# Modifying a nanobody against a Brassica pentatricopeptide-repeat region

The starting design was a nanobody (VHH) seated against the helices of its target, the pentacotripeptide-repeat region of a PRORP domain-containing protein from Brassica. All structures and binding effects described here were predicted by computer rather than measured.

Target sequence: MQKSGMDLDIYTYNIIIRGMCKAGVIEDAHDLFCRLSLKGVKPDVVAYNTMISGLCNNRLKHEACALFSKMKQDGPLPDDLTYNALIRAHLEDGDKAASAEFIKEMRSRGFAGDASTSGLVTYYVA

Starting nanobody: QVQLQESGGGLEQPGGSLRLSCATSGVNYEIYAEGWYRQAPGKQRELVATFFRRGTALYADFVEGRFTISRDNAKNTVYLQMNGLRPEDTAVYYCHALIFMEETNTADLYWGQGTQVTVSS

Numbering runs sequentially along each chain and follows no antibody scheme. In the binder's CDR2 loop, F52 lay on target G19, M20 and A23, while R53 and R54 formed salt bridges with target D28. CDR1 supplied hydrogen bonds through Y32, and CDR3 combined nonpolar packing with polar bonds to target K39. Framework residues Y37 and W111 rested on target I15 and T12, respectively.

## Y32T and L98R

The first candidate replaced binder Y32, which touched target M20 and hydrogen-bonded to D31 and R35, and binder L98, which lay against target Y13, I16 and L32. The pair was predicted to destabilize the complex, leaving the starting design as the running best. No reliable pose emerged. Arginine may have been costly in such nonpolar surroundings, but the loss of tyrosine could also have mattered.

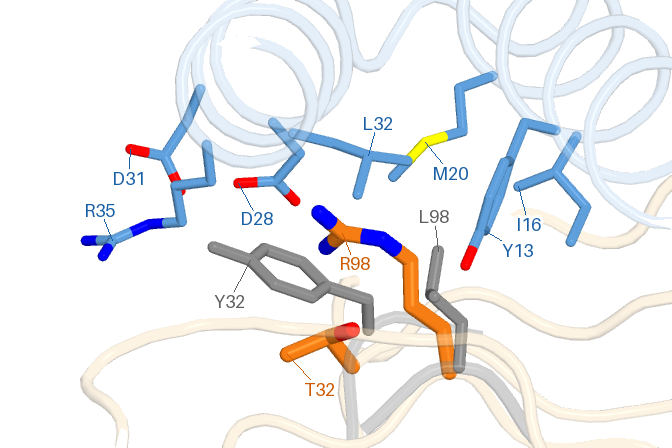
L98R and Y32T are overlaid on the earlier pose, with old side chains gray, new ones orange, and target residues, including Y13, I16, D31 and R35, blue. Dashes in these pictures mark polar contacts in a single prediction; a bond that most other predictions lack is treated as absent in the text.

## T106G

Binder T106, a CDR3 residue with no consistent target contact, became glycine. Predicted stability was essentially unchanged, and the change was not kept. Glycine grazed target K39, and the backbone of binder A107 gained a hydrogen bond to target Y13. The threonine side chain apparently contributed little.

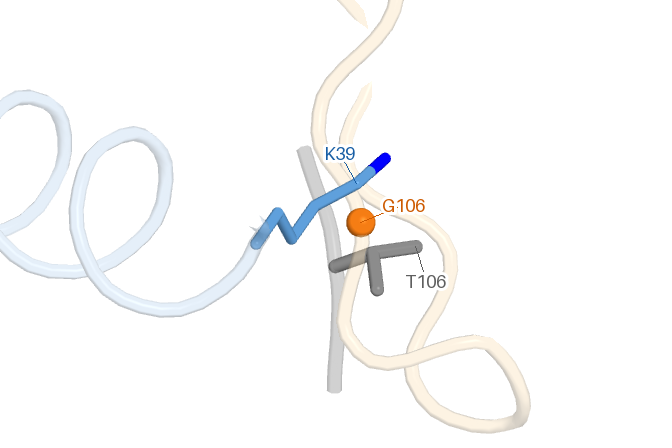
T106G is shown near target K39.

## F52R and R54I

Two CDR2 changes replaced the ring over target G19, M20 and A23 and one arginine paired with target D28. Together they were predicted to destabilize the complex and were discarded. The candidate could not be placed with confidence. Putting charge on a nonpolar patch and hydrocarbon beside an acid plausibly mismatched both sites, though neither effect was isolated.

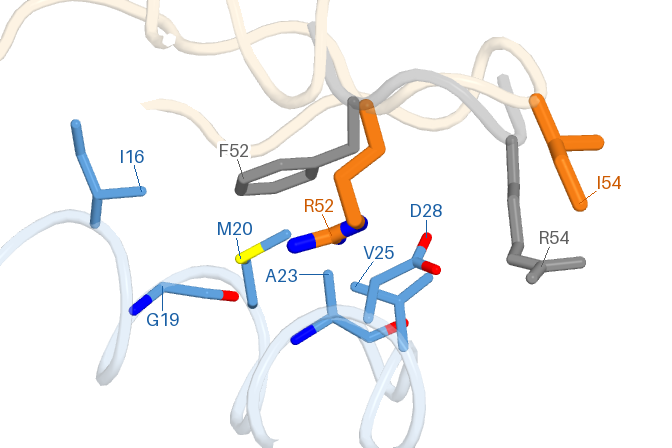
F52R and R54I are overlaid on the earlier pose beside target G19, M20, A23 and D28.

## L58A and L98N

This candidate altered two binder leucines: L58, against target G19 and K22, and L98, against target Y13, I16 and L32. The prediction was a destabilized complex, so both leucines stayed. There was no dependable pose to inspect, but a smaller alanine and a polar asparagine would each offer less hydrophobic surface.

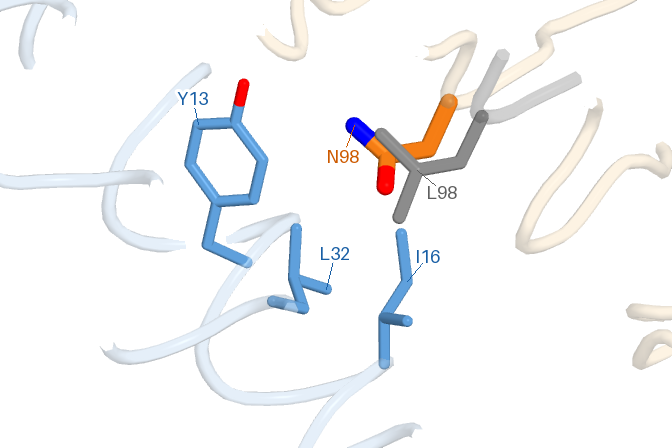
L98N is shown with target Y13, I16 and L32.

## M101E

Glutamate replaced binder M101 in CDR3, which had no lasting contact with the target. The change was predicted to leave stability about the same and was not adopted. Glutamate found no steady partner either, which probably explains why the added charge mattered so little.

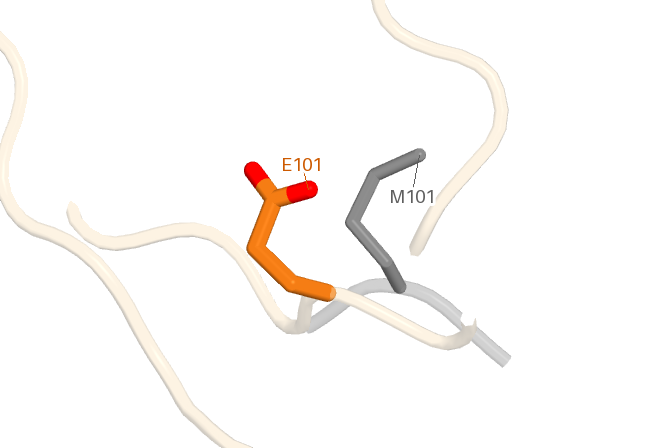
M101E is shown with no target residue close enough to draw.

## F52Y and L109K

Binder F52, over target G19, M20 and A23, gained a hydroxyl, while binder L109, against target T12 and Y13, became lysine. These changes were predicted to destabilize the complex, and neither was retained. The binding geometry was uncertain. The hydroxyl may have fitted poorly on the nonpolar patch, or lysine may have been unwelcome where CDR3 approached target K39.

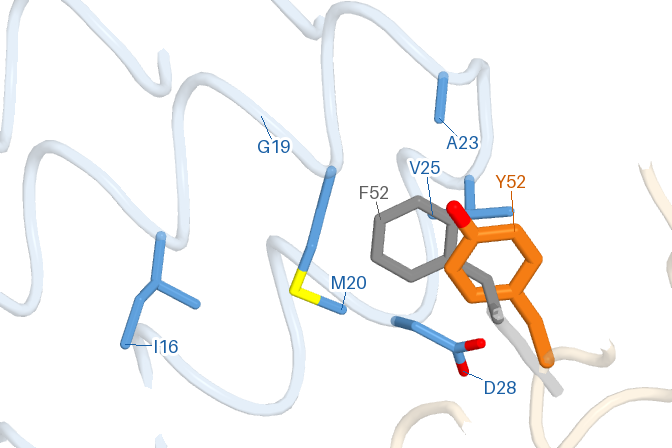
F52Y is shown with target I16, G19, M20 and A23.

## N105A

Binder N105 in CDR3 only brushed target R35. Shortening it to alanine had no appreciable effect on predicted stability, and the running best stood. Alanine made no steady contact, while binder R45 gained one with target L8. The asparagine's light touch seemed dispensable.

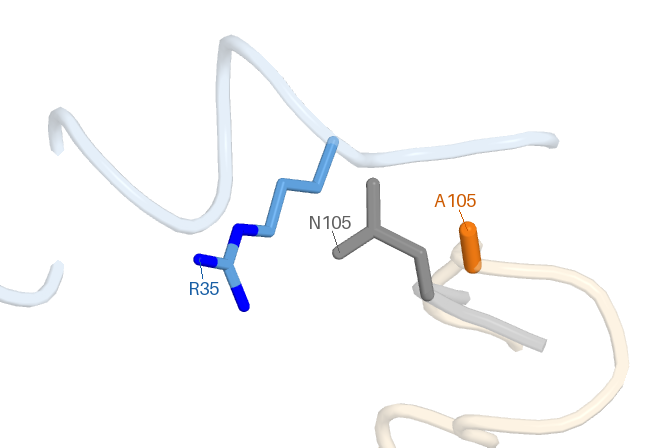
N105A is shown near target R35.

## F100Y and D108Y

Tyrosines replaced two CDR3 residues: F100, which lay along target R35, and D108, which formed a salt bridge with target K39. The complex was predicted to be about as stable as before, so the pair was set aside.

The pose shifted nonetheless. Binder Y100 still met target R35, Y108 reached target M6 and D7, and binder E30 gained a salt bridge to target R35. Meanwhile, binder F52 lost target G19, and binder L109 lost target T12 and Y13. Gains and losses may have roughly cancelled.

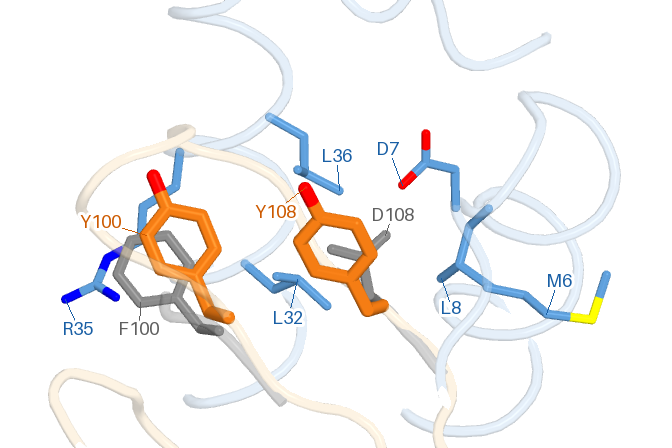
D108Y and F100Y are shown near target M6, D7 and R35, with the old binder overlaid on the new pose.

## T56S and L58M

In CDR2, serine replaced T56, which touched target A23, and methionine replaced L58, which touched target G19 and K22. The candidate was predicted to be neutral and was not carried forward. Serine skimmed target A23 and V25, methionine retained target G19, and binder Y32 gained contact with target D28. This part of the loop appeared to tolerate conservative changes.

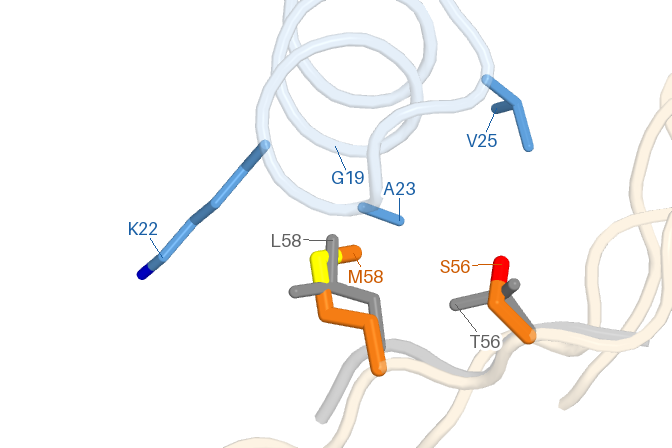
L58M and T56S are shown with target G19, K22, A23 and V25.

## R54Y and L98F

Aromatic residues replaced binder R54, paired with target D28, and binder L98, among target Y13, I16 and L32. The combination was predicted to destabilize the complex and was dropped. No trustworthy pose resulted. The lost charge could have been responsible, as could crowding by phenylalanine. Charged, polar and aromatic replacements of L98 had now all fared poorly, suggesting a preference for leucine, although each came with another change.

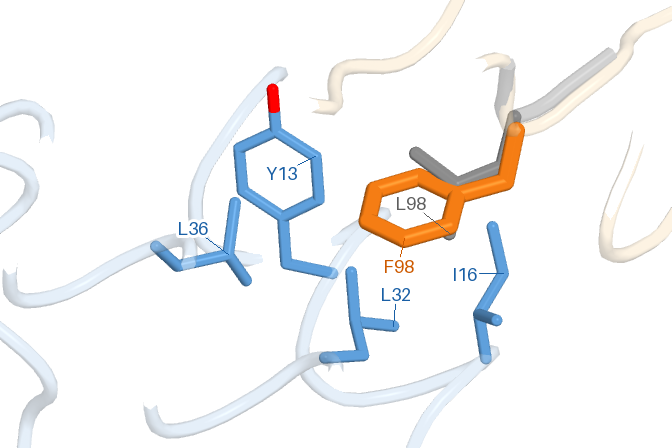
L98F is overlaid on the earlier pose among target Y13, I16, L32 and L36.

## L58T and D108S

Small hydroxyl-bearing residues replaced binder L58, on target G19 and K22, and binder D108, paired with target K39. Predicted stability hardly moved, and the starting design remained the running best.

In a shifted pose, threonine met target A23 and serine hydrogen-bonded to the backbone of target M6. Binder E30 and R53 gained salt bridges to target R35 and D31, respectively, perhaps offsetting packing lost by binder F52, T56 and L98. Once again, the D108 salt bridge seemed replaceable.

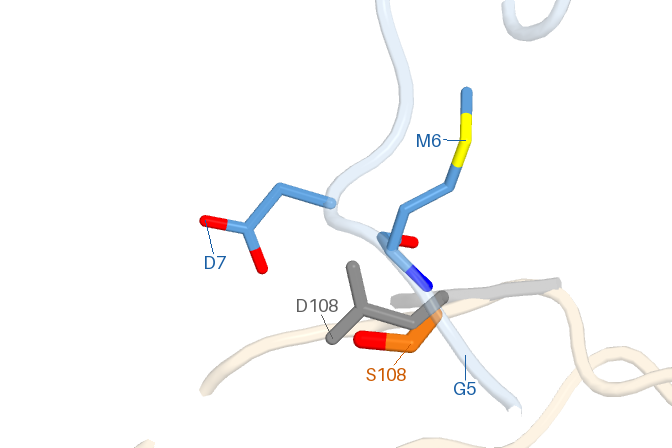
D108S is shown near target G5, M6 and D7, with the old binder overlaid on the new pose.

## A33P and L58S

Proline replaced binder A33 in CDR1, which lightly touched target I16, and serine replaced binder L58, on target G19 and K22. Destabilization was predicted, and the candidate was rejected. Its placement was unresolved. Since position 58 had accepted threonine, proline's restriction of the backbone was a plausible cause, though serine could not be cleared.

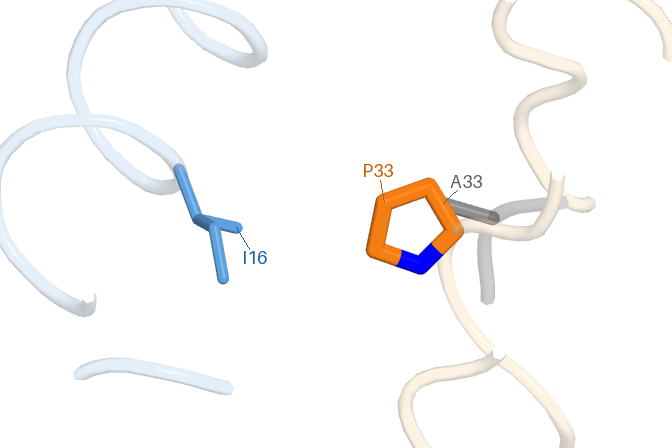
A33P is shown beside target I16.

## F100L and L109D

In CDR3, leucine replaced F100, along target R35, and aspartate replaced L109, against target T12 and Y13. This pair was predicted to stabilize the complex greatly, and the candidate became the running best.

Binder L100 kept the contact with target R35. Binder D109 formed a hydrogen bond to target Y13 and a salt bridge to K39, and touched target L8, despite lying near the like charge of target D7. Elsewhere, binder Y37 and R45 gained packing with target L8 and M6, respectively, and binder R54 bonded to the backbone of target G24, while binder L98 lost target I16.

A carboxylate can accept a hydrogen bond from tyrosine while pairing with lysine, which makes aspartate an attractive explanation. The smaller residue at 100 may also have helped the loop settle, so the credit belongs to the pair.

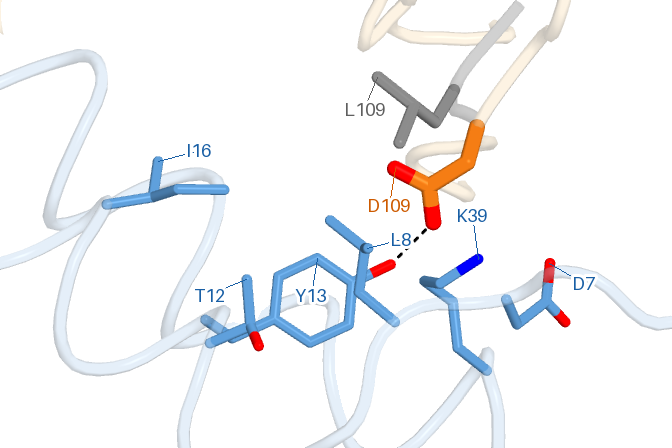
L109D is shown with target D7, L8, Y13 and K39.

## Y32R

In the new running best, binder Y32 lay against target M20, D28 and D31 and hydrogen-bonded to D31. Changing it to arginine was predicted to stabilize the complex further, and Y32R joined F100L and L109D in the running best. Arginine packed against target D28 and formed a salt bridge with it, while binder F52 gained contact with target A23. Positive charge probably suited this acidic patch better than a neutral ring did.

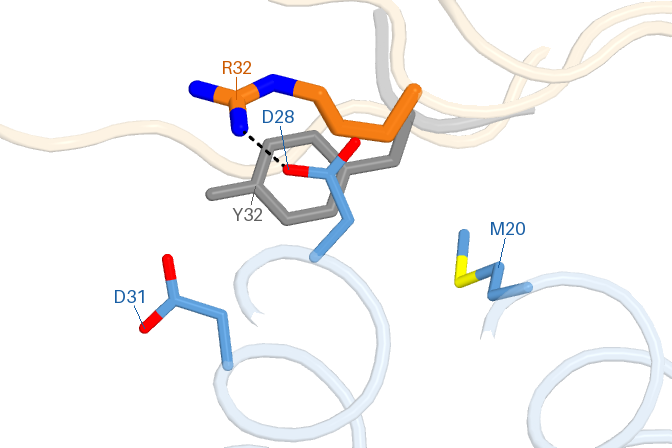
Y32R is shown with target M20, D28 and D31.

## F52I

Binder F52, now covering target I16, G19, M20 and A23, became isoleucine. This single change was predicted to destabilize the complex, so phenylalanine stayed. Isoleucine reached only target M20, and binder R54 lost its bond to target G24. New packing by binder L58, N105 and A107 evidently did not compensate. Hydrophobicity alone seemed insufficient: a flat ring probably covered the shallow surface around glycine and alanine better than a branched chain could.

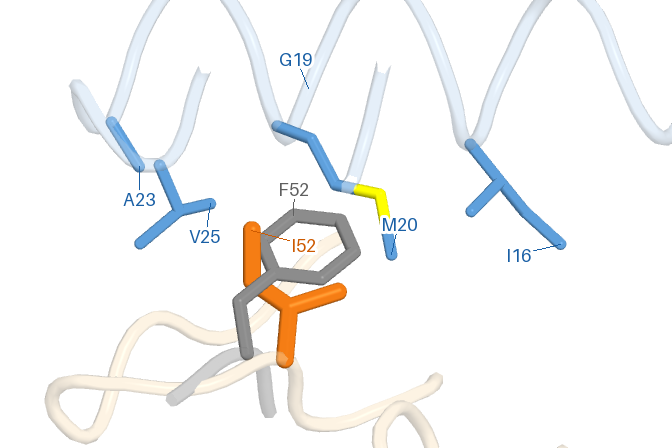
F52I is shown with target I16, G19, M20 and A23.

## L100V and D109Y

Valine replaced binder L100, against target L32 and R35, and tyrosine replaced binder D109, bonded to target Y13 and K39. The changes were predicted to destabilize the complex severely and were not kept. No convincing pose was found. Tyrosine would have added bulk while forfeiting the salt bridge, and the shorter valine may have weakened packing as well.

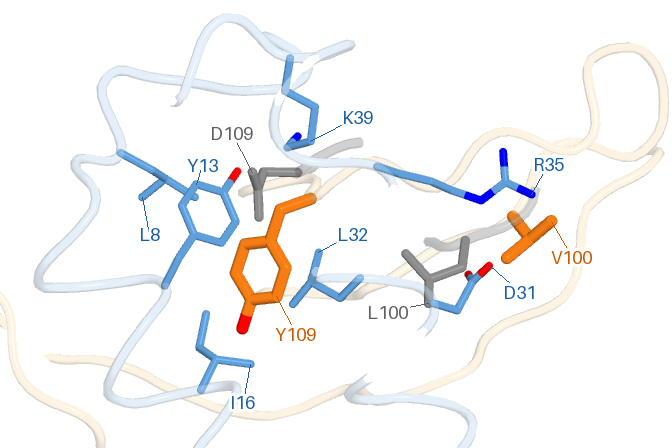
D109Y and L100V are shown with target Y13, L32, R35 and K39.

## Y32R, F100L and L109D together

The best design overall carried Y32R, F100L and L109D. It was predicted to form a far more stable complex than the starting design, although confidence in its modelled interface was only moderate.

Final nanobody: QVQLQESGGGLEQPGGSLRLSCATSGVNYEIRAEGWYRQAPGKQRELVATFFRRGTALYADFVEGRFTISRDNAKNTVYLQMNGLRPEDTAVYYCHALILMEETNTADDYWGQGTQVTVSS

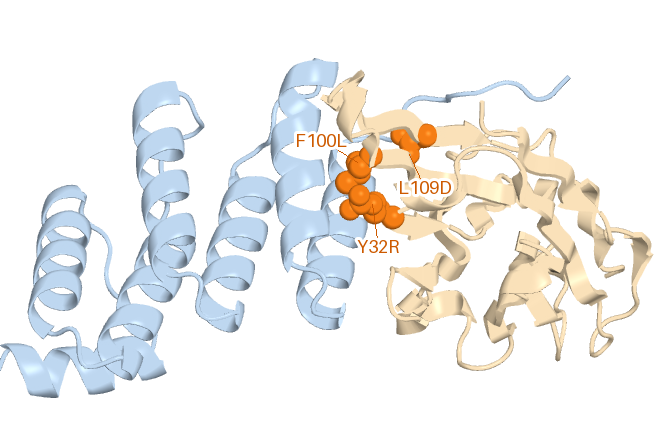
The whole final complex is shown with the target pale blue, the binder pale orange, and the Y32R, F100L and L109D side chains as orange spheres.

## What this target wants from a binder

The predictions favored nonpolar packing flanked by complementary charges. At binder position 52, they preferred phenylalanine over target I16, G19, M20 and A23. Beside target D28, they preferred arginine at binder position 32, alongside binder R53. Single changes supported the choices at both 52 and 32.

Paired changes gave less direct support to aspartate at binder position 109, facing target Y13 and K39, and to leucines at 98 and 100, against target L32 and R35. The same held for binder R54, which ended beside target G24 and V25. Framework Y37, R45 and W111 covered the target's M6 and L8 loop, and the CDR3 backbone bonded to target R35 and K39, but those contributions were not tested separately.

The predictions argued against replacing binder F52, even with isoleucine, and, more tentatively, against replacing L98 or R54, placing proline at 33, or placing lysine or tyrosine at 109. The changes tried at binder positions 101, 105 and 106, where side chains scarcely met the target, made little predicted difference.